Scientist: The target is a DUF1934 domain-containing protein from Bacillota: MSDKKGISMRIKVLGQQFDSDNNKIDEIQLITDATIKNENGLFIIDYTESSENANDNVTTRLRVTEKKLIMTKLSMVSSTLEFEVDNKYHSIYSTIYGDFKMIISTMEYNYNLNKDGVGDIYLKYMVNLGDGEPYSNALQISLYE

The starting minibinder is: GPKYTAQEIVEDLAQDYPNFFKFTVNPKAYVNSVVKILKENGIPVSKKFTKDLIKLFKKYKKEHQKDPKKARKEFKKKLKKLVKENEEEVN

The predicted pose of the binder on its target:
Amino acid sequence: MSDKKGISMRIKVLGQQFDSDNNKIDEIQLITDATIKNENGLFIIDYTESSENANDNVTTRLRVTEKKLIMTKLSMVSSTLEFEVDNKYHSIYSTIYGDFKMIISTMEYNYNLNKDGVGDIYLKYMVNLGDGEPYSNALQISLYE
Amino acid sequence: GPKYTAQEIVEDLAQDYPNFFKFTVNPKAYVNSVVKILKENGIPVSKKFTKDLIKLFKKYKKEHQKDPKKARKEFKKKLKKLVKENEEEVN
Repeated sequence: MSDKKGISMRIKVLGQQFDSDNNKIDEIQLITDATIKNENGLFIIDYTESSENANDNVTTRLRVTEKKLIMTKLSMVSSTLEFEVDNKYHSIYSTIYGDFKMIISTMEYNYNLNKDGVGDIYLKYMVNLGDGEPYSNALQISLYE
Repeated sequence: GPKYTAQEIVEDLAQDYPNFFKFTVNPKAYVNSVVKILKENGIPVSKKFTKDLIKLFKKYKKEHQKDPKKARKEFKKKLKKLVKENEEEVN
């Protein structure tokens, strides 16, 4: 079987941040075109954003199962974040100036995609990117025609 | 003096924020890590600089959604002022 391109869809990505009293203190949204393909229960979703540099787009690949979501962002360098309940994700983001240590603790993972990949994924998680108190974060991903 | 300037470090690290982290990491957390890197590079940082940089990153995040090139240009301009103020404050 030859490789196939993914099927065209629309994606909405909503990032939200909350304070210690669970009040929403920030949010950011993107709605754009995506492609989706299904490889034996693994959904692979790709979308692209414009970057500050001409002709340098940021491509995001989401690899999604019923238990976890892996987000890889590619530009001139790459960044990977993993979200899975009961699996604290540790990574180091290295720069020529020093390293960012990241810890992601996923508290909720709600997976509601049908067999065609249409539906919603909701994550609630904590991010520690340094010595400060982590904030609660939510990421909602909606895939639709 | 330090191998890298505050302007160079913050400009380059700021570019990564909208590309990789704006949906998943709040600006305050990111800036606190940027400030940690500045200090590790021998650059003293005032509390006022940190507070102002958080405000600048919040604005950069919002403006980047509208026009990435313009947002970057405005960020660099305002950053230059903040860096100069920090240098005067920390000597």

Every structure and outcome here is predicted, and none is measured.

Is the F21G/R72K variant an improvement over the starting design?

Colleague: No, it's a predicted step backward. The binder's Phe21, in helix 1, rests against target Tyr93 and Met102, while its Arg72, in helix 4, forms a salt bridge with target Glu52. Neither replacement keeps a steady contact, so either could be responsible. The starting design remains our template.

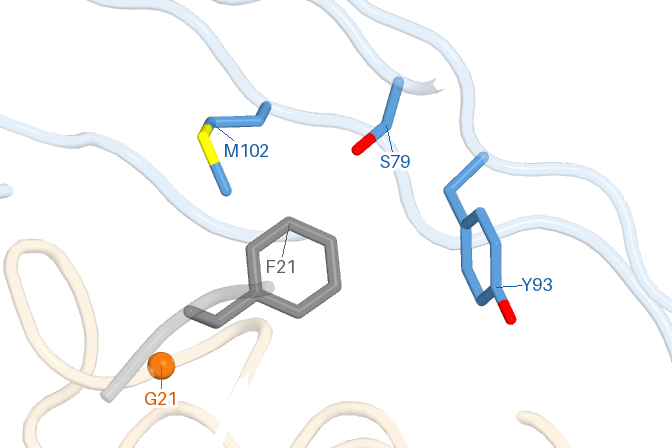
F21G near target Ser79, Tyr93 and Met102, with the old side chain gray, the new one orange and target residues blue. These views use one predicted model apiece and draw its polar contacts as dashes; the text counts only contacts that most of the models share.

Scientist: What does K22E/F23H do to affinity?

Colleague: It sharply reduces predicted affinity. In the binder loop after helix 1, Lys22 pairs with target Glu49, and glutamate probably turns that attraction into repulsion. His23 keeps target Ile28 but loses the phenylalanine's contacts with Val13, Gln29 and Leu30.

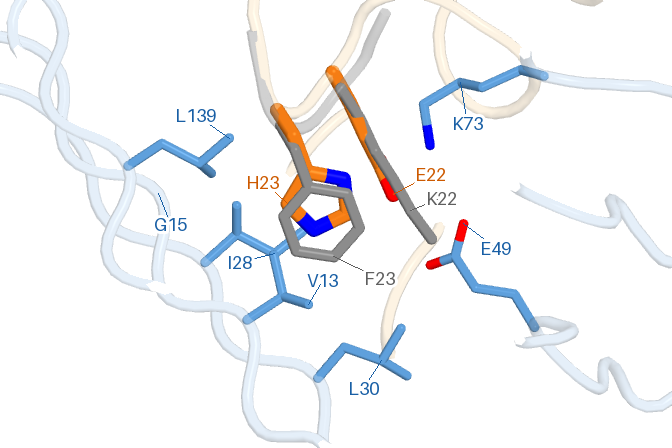
K22E/F23H with target Val13, Ile28, Leu30 and Glu49.

Scientist: Is Y4K/T24R bad news for binding?

Colleague: Yes, very bad news in the prediction. Near the binder's N-terminus, Lys4 loses target Ile96. In the loop, Thr24 sits against target Met71 and Leu81, with a backbone hydrogen bond to Tyr125. Arginine, perhaps too long and charged for that spot, reaches target Asp26 instead, and the binder shifts position.

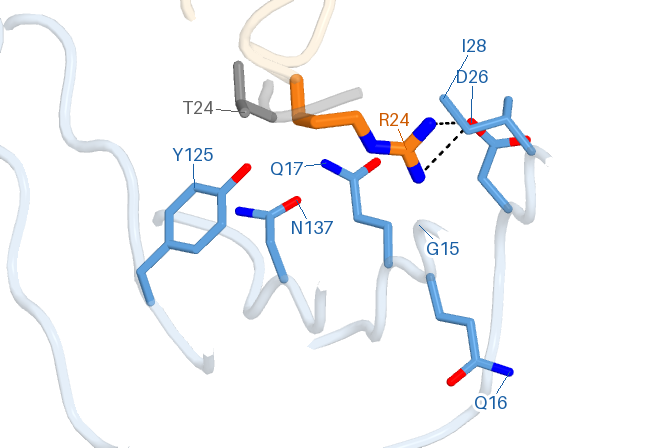
T24R with target Gln17, Asp26, Ile28 and Tyr125.

Scientist: Does F20Q improve on the template?

Colleague: Yes, it's a predicted improvement and becomes the template. The helix 1 phenylalanine lies against a largely polar patch that includes target Lys73, Ser75 and Ser79. Glutamine hydrogen-bonds to both serines and to the backbone of Val77 and Ser79, which plausibly suits that surface better.

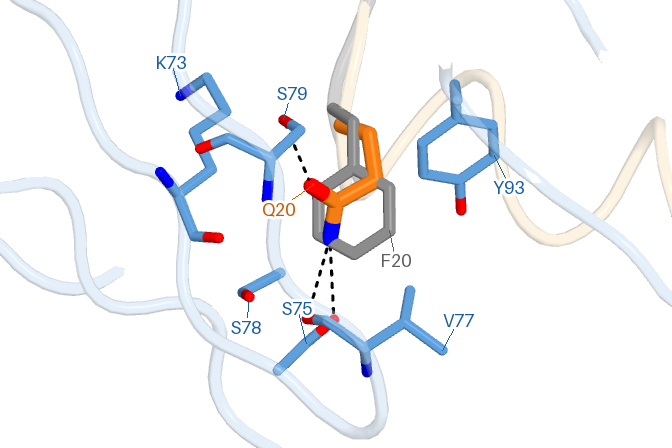
F20Q with target Lys73, Ser75, Val77 and Ser79.

Scientist: How does E8Q/F23E affect affinity?

Colleague: It raises predicted affinity, so both substitutions carry forward. Binder position 8, in helix 1, only grazes target Tyr97 either way. Glu23 gives up target Ile28 and Gln29 but gains a hydrogen bond to Tyr47 and a salt bridge with Lys73, despite sitting near the negative Glu49. That looks helpful, though the pair doesn't isolate it.

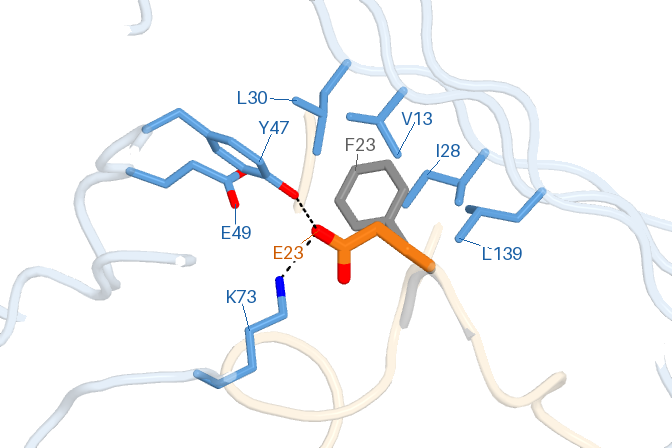
F23E with target Val13, Leu30, Tyr47, Glu49 and Lys73.

Scientist: Is T24V bad for binding?

Colleague: Neither good nor bad, by prediction, so the template keeps threonine. The similarly shaped valine preserves the contacts with target Met71 and Leu81 and the backbone hydrogen bond to Tyr125. The hydroxyl seems dispensable.

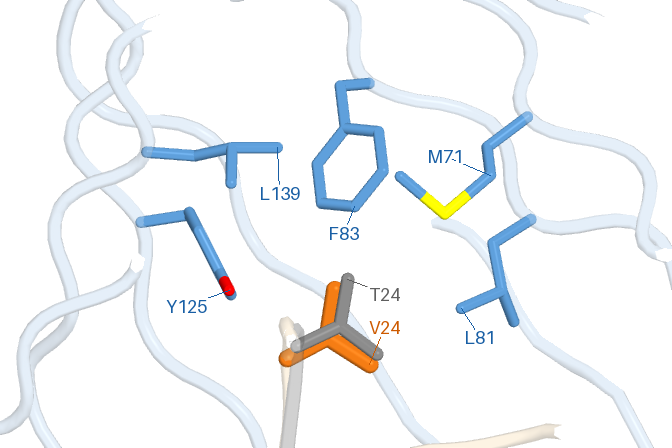
T24V with target Met71, Leu81 and Tyr125.

Scientist: Is Q65K a step up from the template?

Colleague: No, it's a predicted step backward. In helix 3, the binder's Gln65 leans on target Ile28 and hydrogen-bonds to the Gln29 backbone. Lysine keeps the bond but loses Ile28, and contacts with target Tyr135 and Glu52 drop away elsewhere, which together may explain the decline.

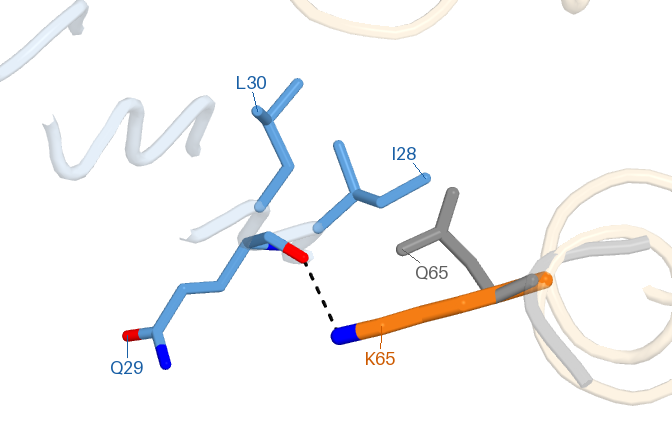
Q65K with target Ile28, Gln29 and Leu30.

Scientist: What does Y4F do to affinity?

Colleague: It leaves predicted affinity about the same, and Tyr4 stays. Either ring covers target Ile96 and Tyr97, suggesting the hydroxyl adds little.

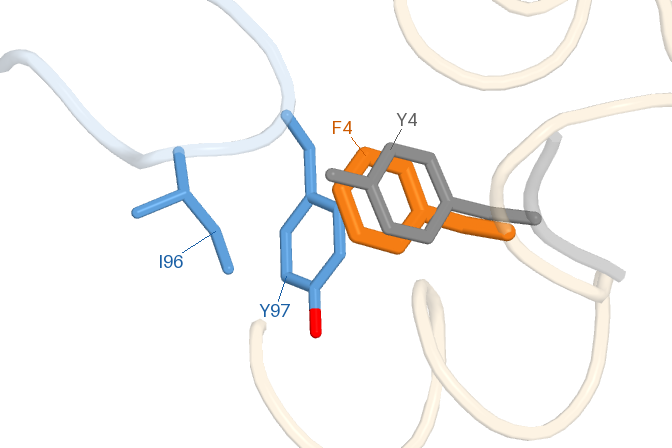
Y4F with target Ile96 and Tyr97.

Scientist: Does V25K/N26D/A29R/K61M hurt binding?

Colleague: Yes, it's predicted to hurt badly. In helix 3, Met61 loses the lysine's salt bridge with target Asp26 and its contact with Ile28. In the binder's loop, position 25 loses target Met102, and the new aspartate hardly reaches target Gln17. Lys25 and helix 2's Arg29 gain backbone-mediated hydrogen bonds with target Gln17 and Glu133, respectively, apparently too little compensation. No single substitution can be blamed.

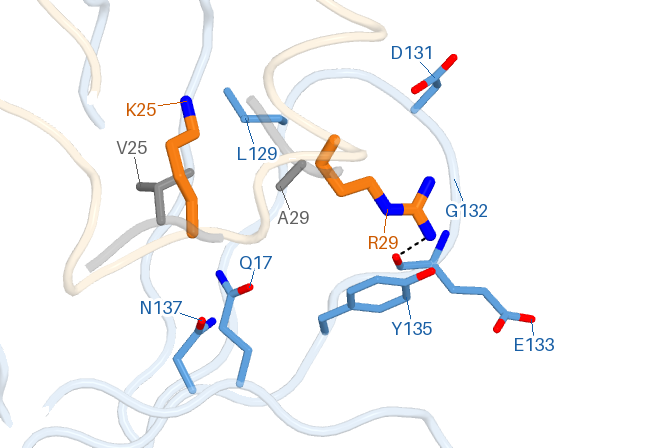
V25K/A29R with target Gln17, Glu133 and Tyr135.

Scientist: Is Q20F/R72F an improvement?

Colleague: No, it's predicted to be on par, so the template stands. Phe20 trades the hydrogen bonds to target Ser75 and Ser79 for packing, while Phe72 lies against target Glu52 as arginine does. Given the earlier gain from F20Q, R72F might be offsetting a loss, but the contacts don't show how.

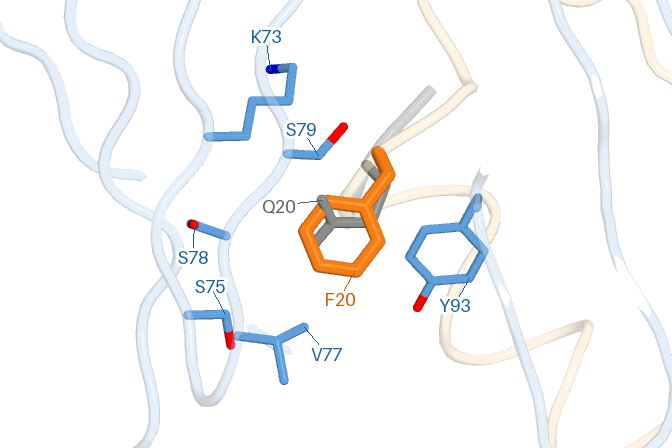
Q20F with target Lys73, Ser75, Ser79 and Tyr93.

Scientist: What happens to affinity with D16I/T24V/N26S/S33A?

Colleague: Predicted affinity rises, and all four enter the template. Ile16, in helix 1, loses a hydrogen bond to target Tyr93 but sets a nonpolar side chain against it. Ser26 hydrogen-bonds to target Gln17, while Val24 keeps threonine's contacts. Ala33, in helix 2, adds target Leu129 to its Phe100 contact, and the binder's Val25 reaches Leu129 too. Better hydrophobic packing may contribute, but only T24V appears alone, and there it is neutral.

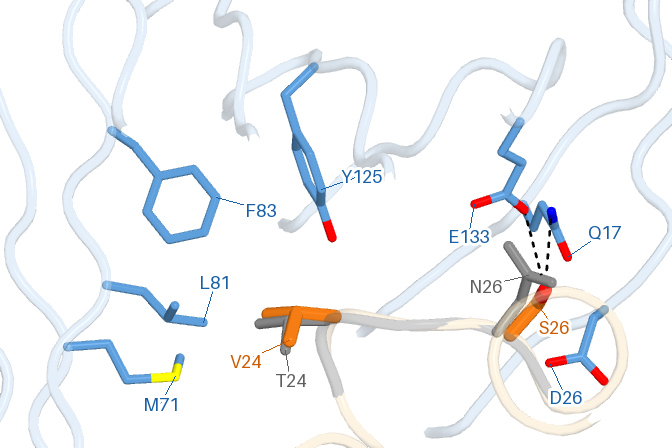
T24V/N26S with target Gln17, Met71, Leu81 and Tyr125.

Scientist: Is F21L/P27L bad news?

Colleague: Yes, predicted binding weakens. Leu21 keeps target Tyr93 but misses Met102, and the binder's Ile16 and Gln20 lose Tyr93. Leu27, in helix 2, gains a backbone hydrogen bond to target Asp26. Losing either the aromatic ring or proline's rigidity could matter.

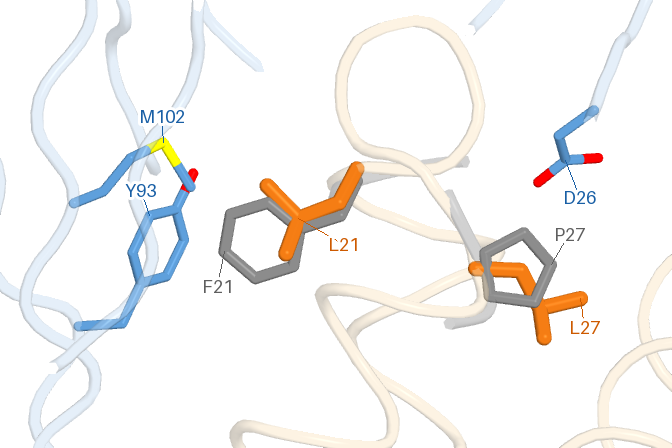
F21L/P27L with target Asp26, Tyr93 and Met102.

Scientist: Is the Y4M variant better than the template?

Colleague: No, it's predicted to be worse. Like lysine, methionine keeps target Tyr97 but loses Ile96. Since phenylalanine holds both, a flat ring seems better at spanning them than a flexible chain.

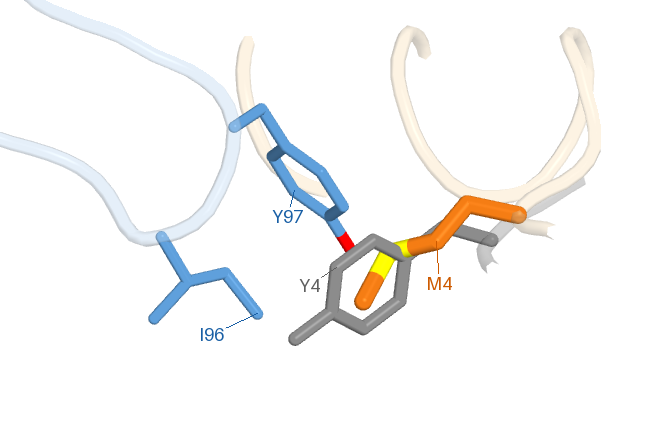
Y4M with target Ile96 and Tyr97.

Scientist: What does I9F/L13F/S26V/Q65L do to affinity?

Colleague: It greatly reduces predicted affinity. Val26 loses the hydrogen bond to target Gln17, and Leu65 loses the one to the target's Gln29 backbone. In helix 1, Phe9 still meets target Tyr97, and Phe13 still meets Thr95, Tyr97 and Phe100. The bulkier rings may crowd that surface, though the contacts don't establish this.

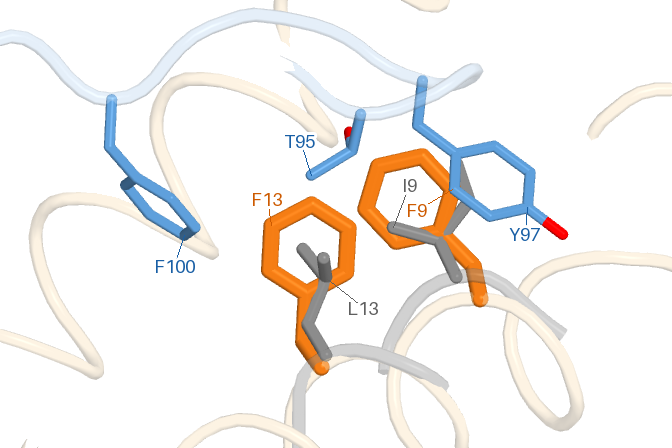
I9F/L13F with target Thr95, Tyr97 and Phe100.

Scientist: Is E23F harmful to binding?

Colleague: It's predicted to be neither harmful nor helpful, and Glu23 stays. Phenylalanine surrenders the polar links to target Tyr47 and Lys73, but regains Ile28 and Gln29 and removes the like charge near Glu49. The exchange seems even, which cautions against crediting Glu23 alone for the earlier gain.

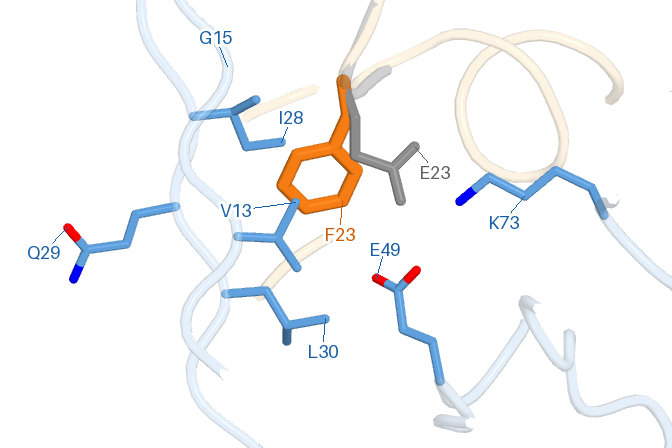
E23F with target Val13, Ile28, Gln29, Leu30 and Lys73.

Scientist: Is F21W an improvement over the template?

Colleague: No, it's on par in the prediction, so Phe21 stays. Tryptophan keeps target Tyr93 and Met102 and adds Phe100. Possibly offsetting that, the binder's Gln20 loses its hydrogen bond to target Ser75, and Glu23 loses target Leu30.

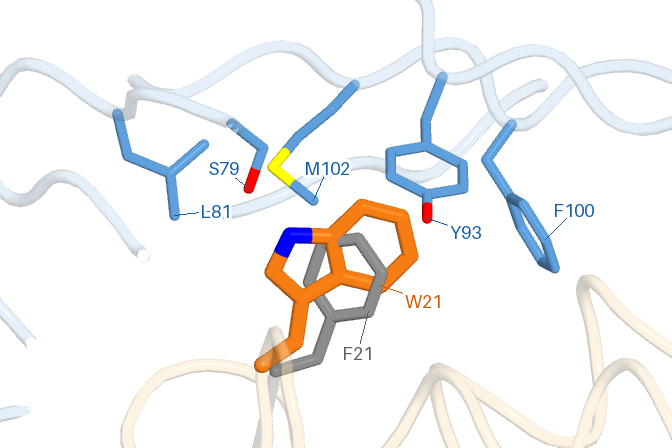
F21W with target Tyr93, Phe100 and Met102.

Scientist: Which design comes out best?

Colleague: The one carrying E8Q/D16I/F20Q/F23E/T24V/N26S/S33A, which is predicted to bind far better than the start, with a confidently modelled interface: GPKYTAQQIVEDLAQIYPNQFKEVVSPKAYVNAVVKILKENGIPVSKKFTKDLIKLFKKYKKEHQKDPKKARKEFKKKLKKLVKENEEEVN

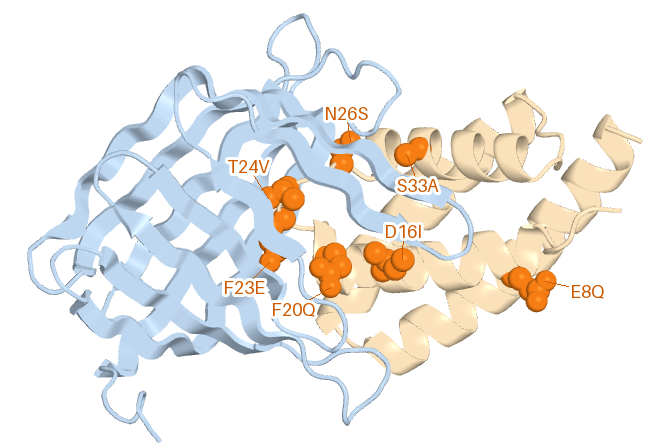
The final complex, with the target pale blue, the binder pale orange and side chains that differ from the start as orange spheres.

Scientist: So what does this target want from a binder?

Colleague: The predictions favor hydrophobic cover over the target's Tyr93, Ile96, Tyr97, Phe100, Met102 and Leu129. That means aromatic rings at binder positions 4 and 21, with Ile9, Leu13, Ile16, Ala33 and Ile37 providing aliphatic packing. A compact valine or threonine at binder position 24 suits target Met71 and Leu81, and position 23 accepts glutamate or phenylalanine.

They also favor matched polar partners: binder Gln20 for target Ser75 and Ser79, and binder Gln65 for the target's Gln29 backbone. With evidence only from combined substitutions, the binder's Ser26 appears to suit target Gln17, and its Lys22 and Lys61 suit target Glu49 and Asp26.

Avoid flexible chains at binder position 4 and lysine at 65. Shrinking 21, removing the positive charge at 22 or 61, placing arginine at 24 and enlarging 9 and 13 also look risky, although each appears only alongside other substitutions in variants predicted to bind less well.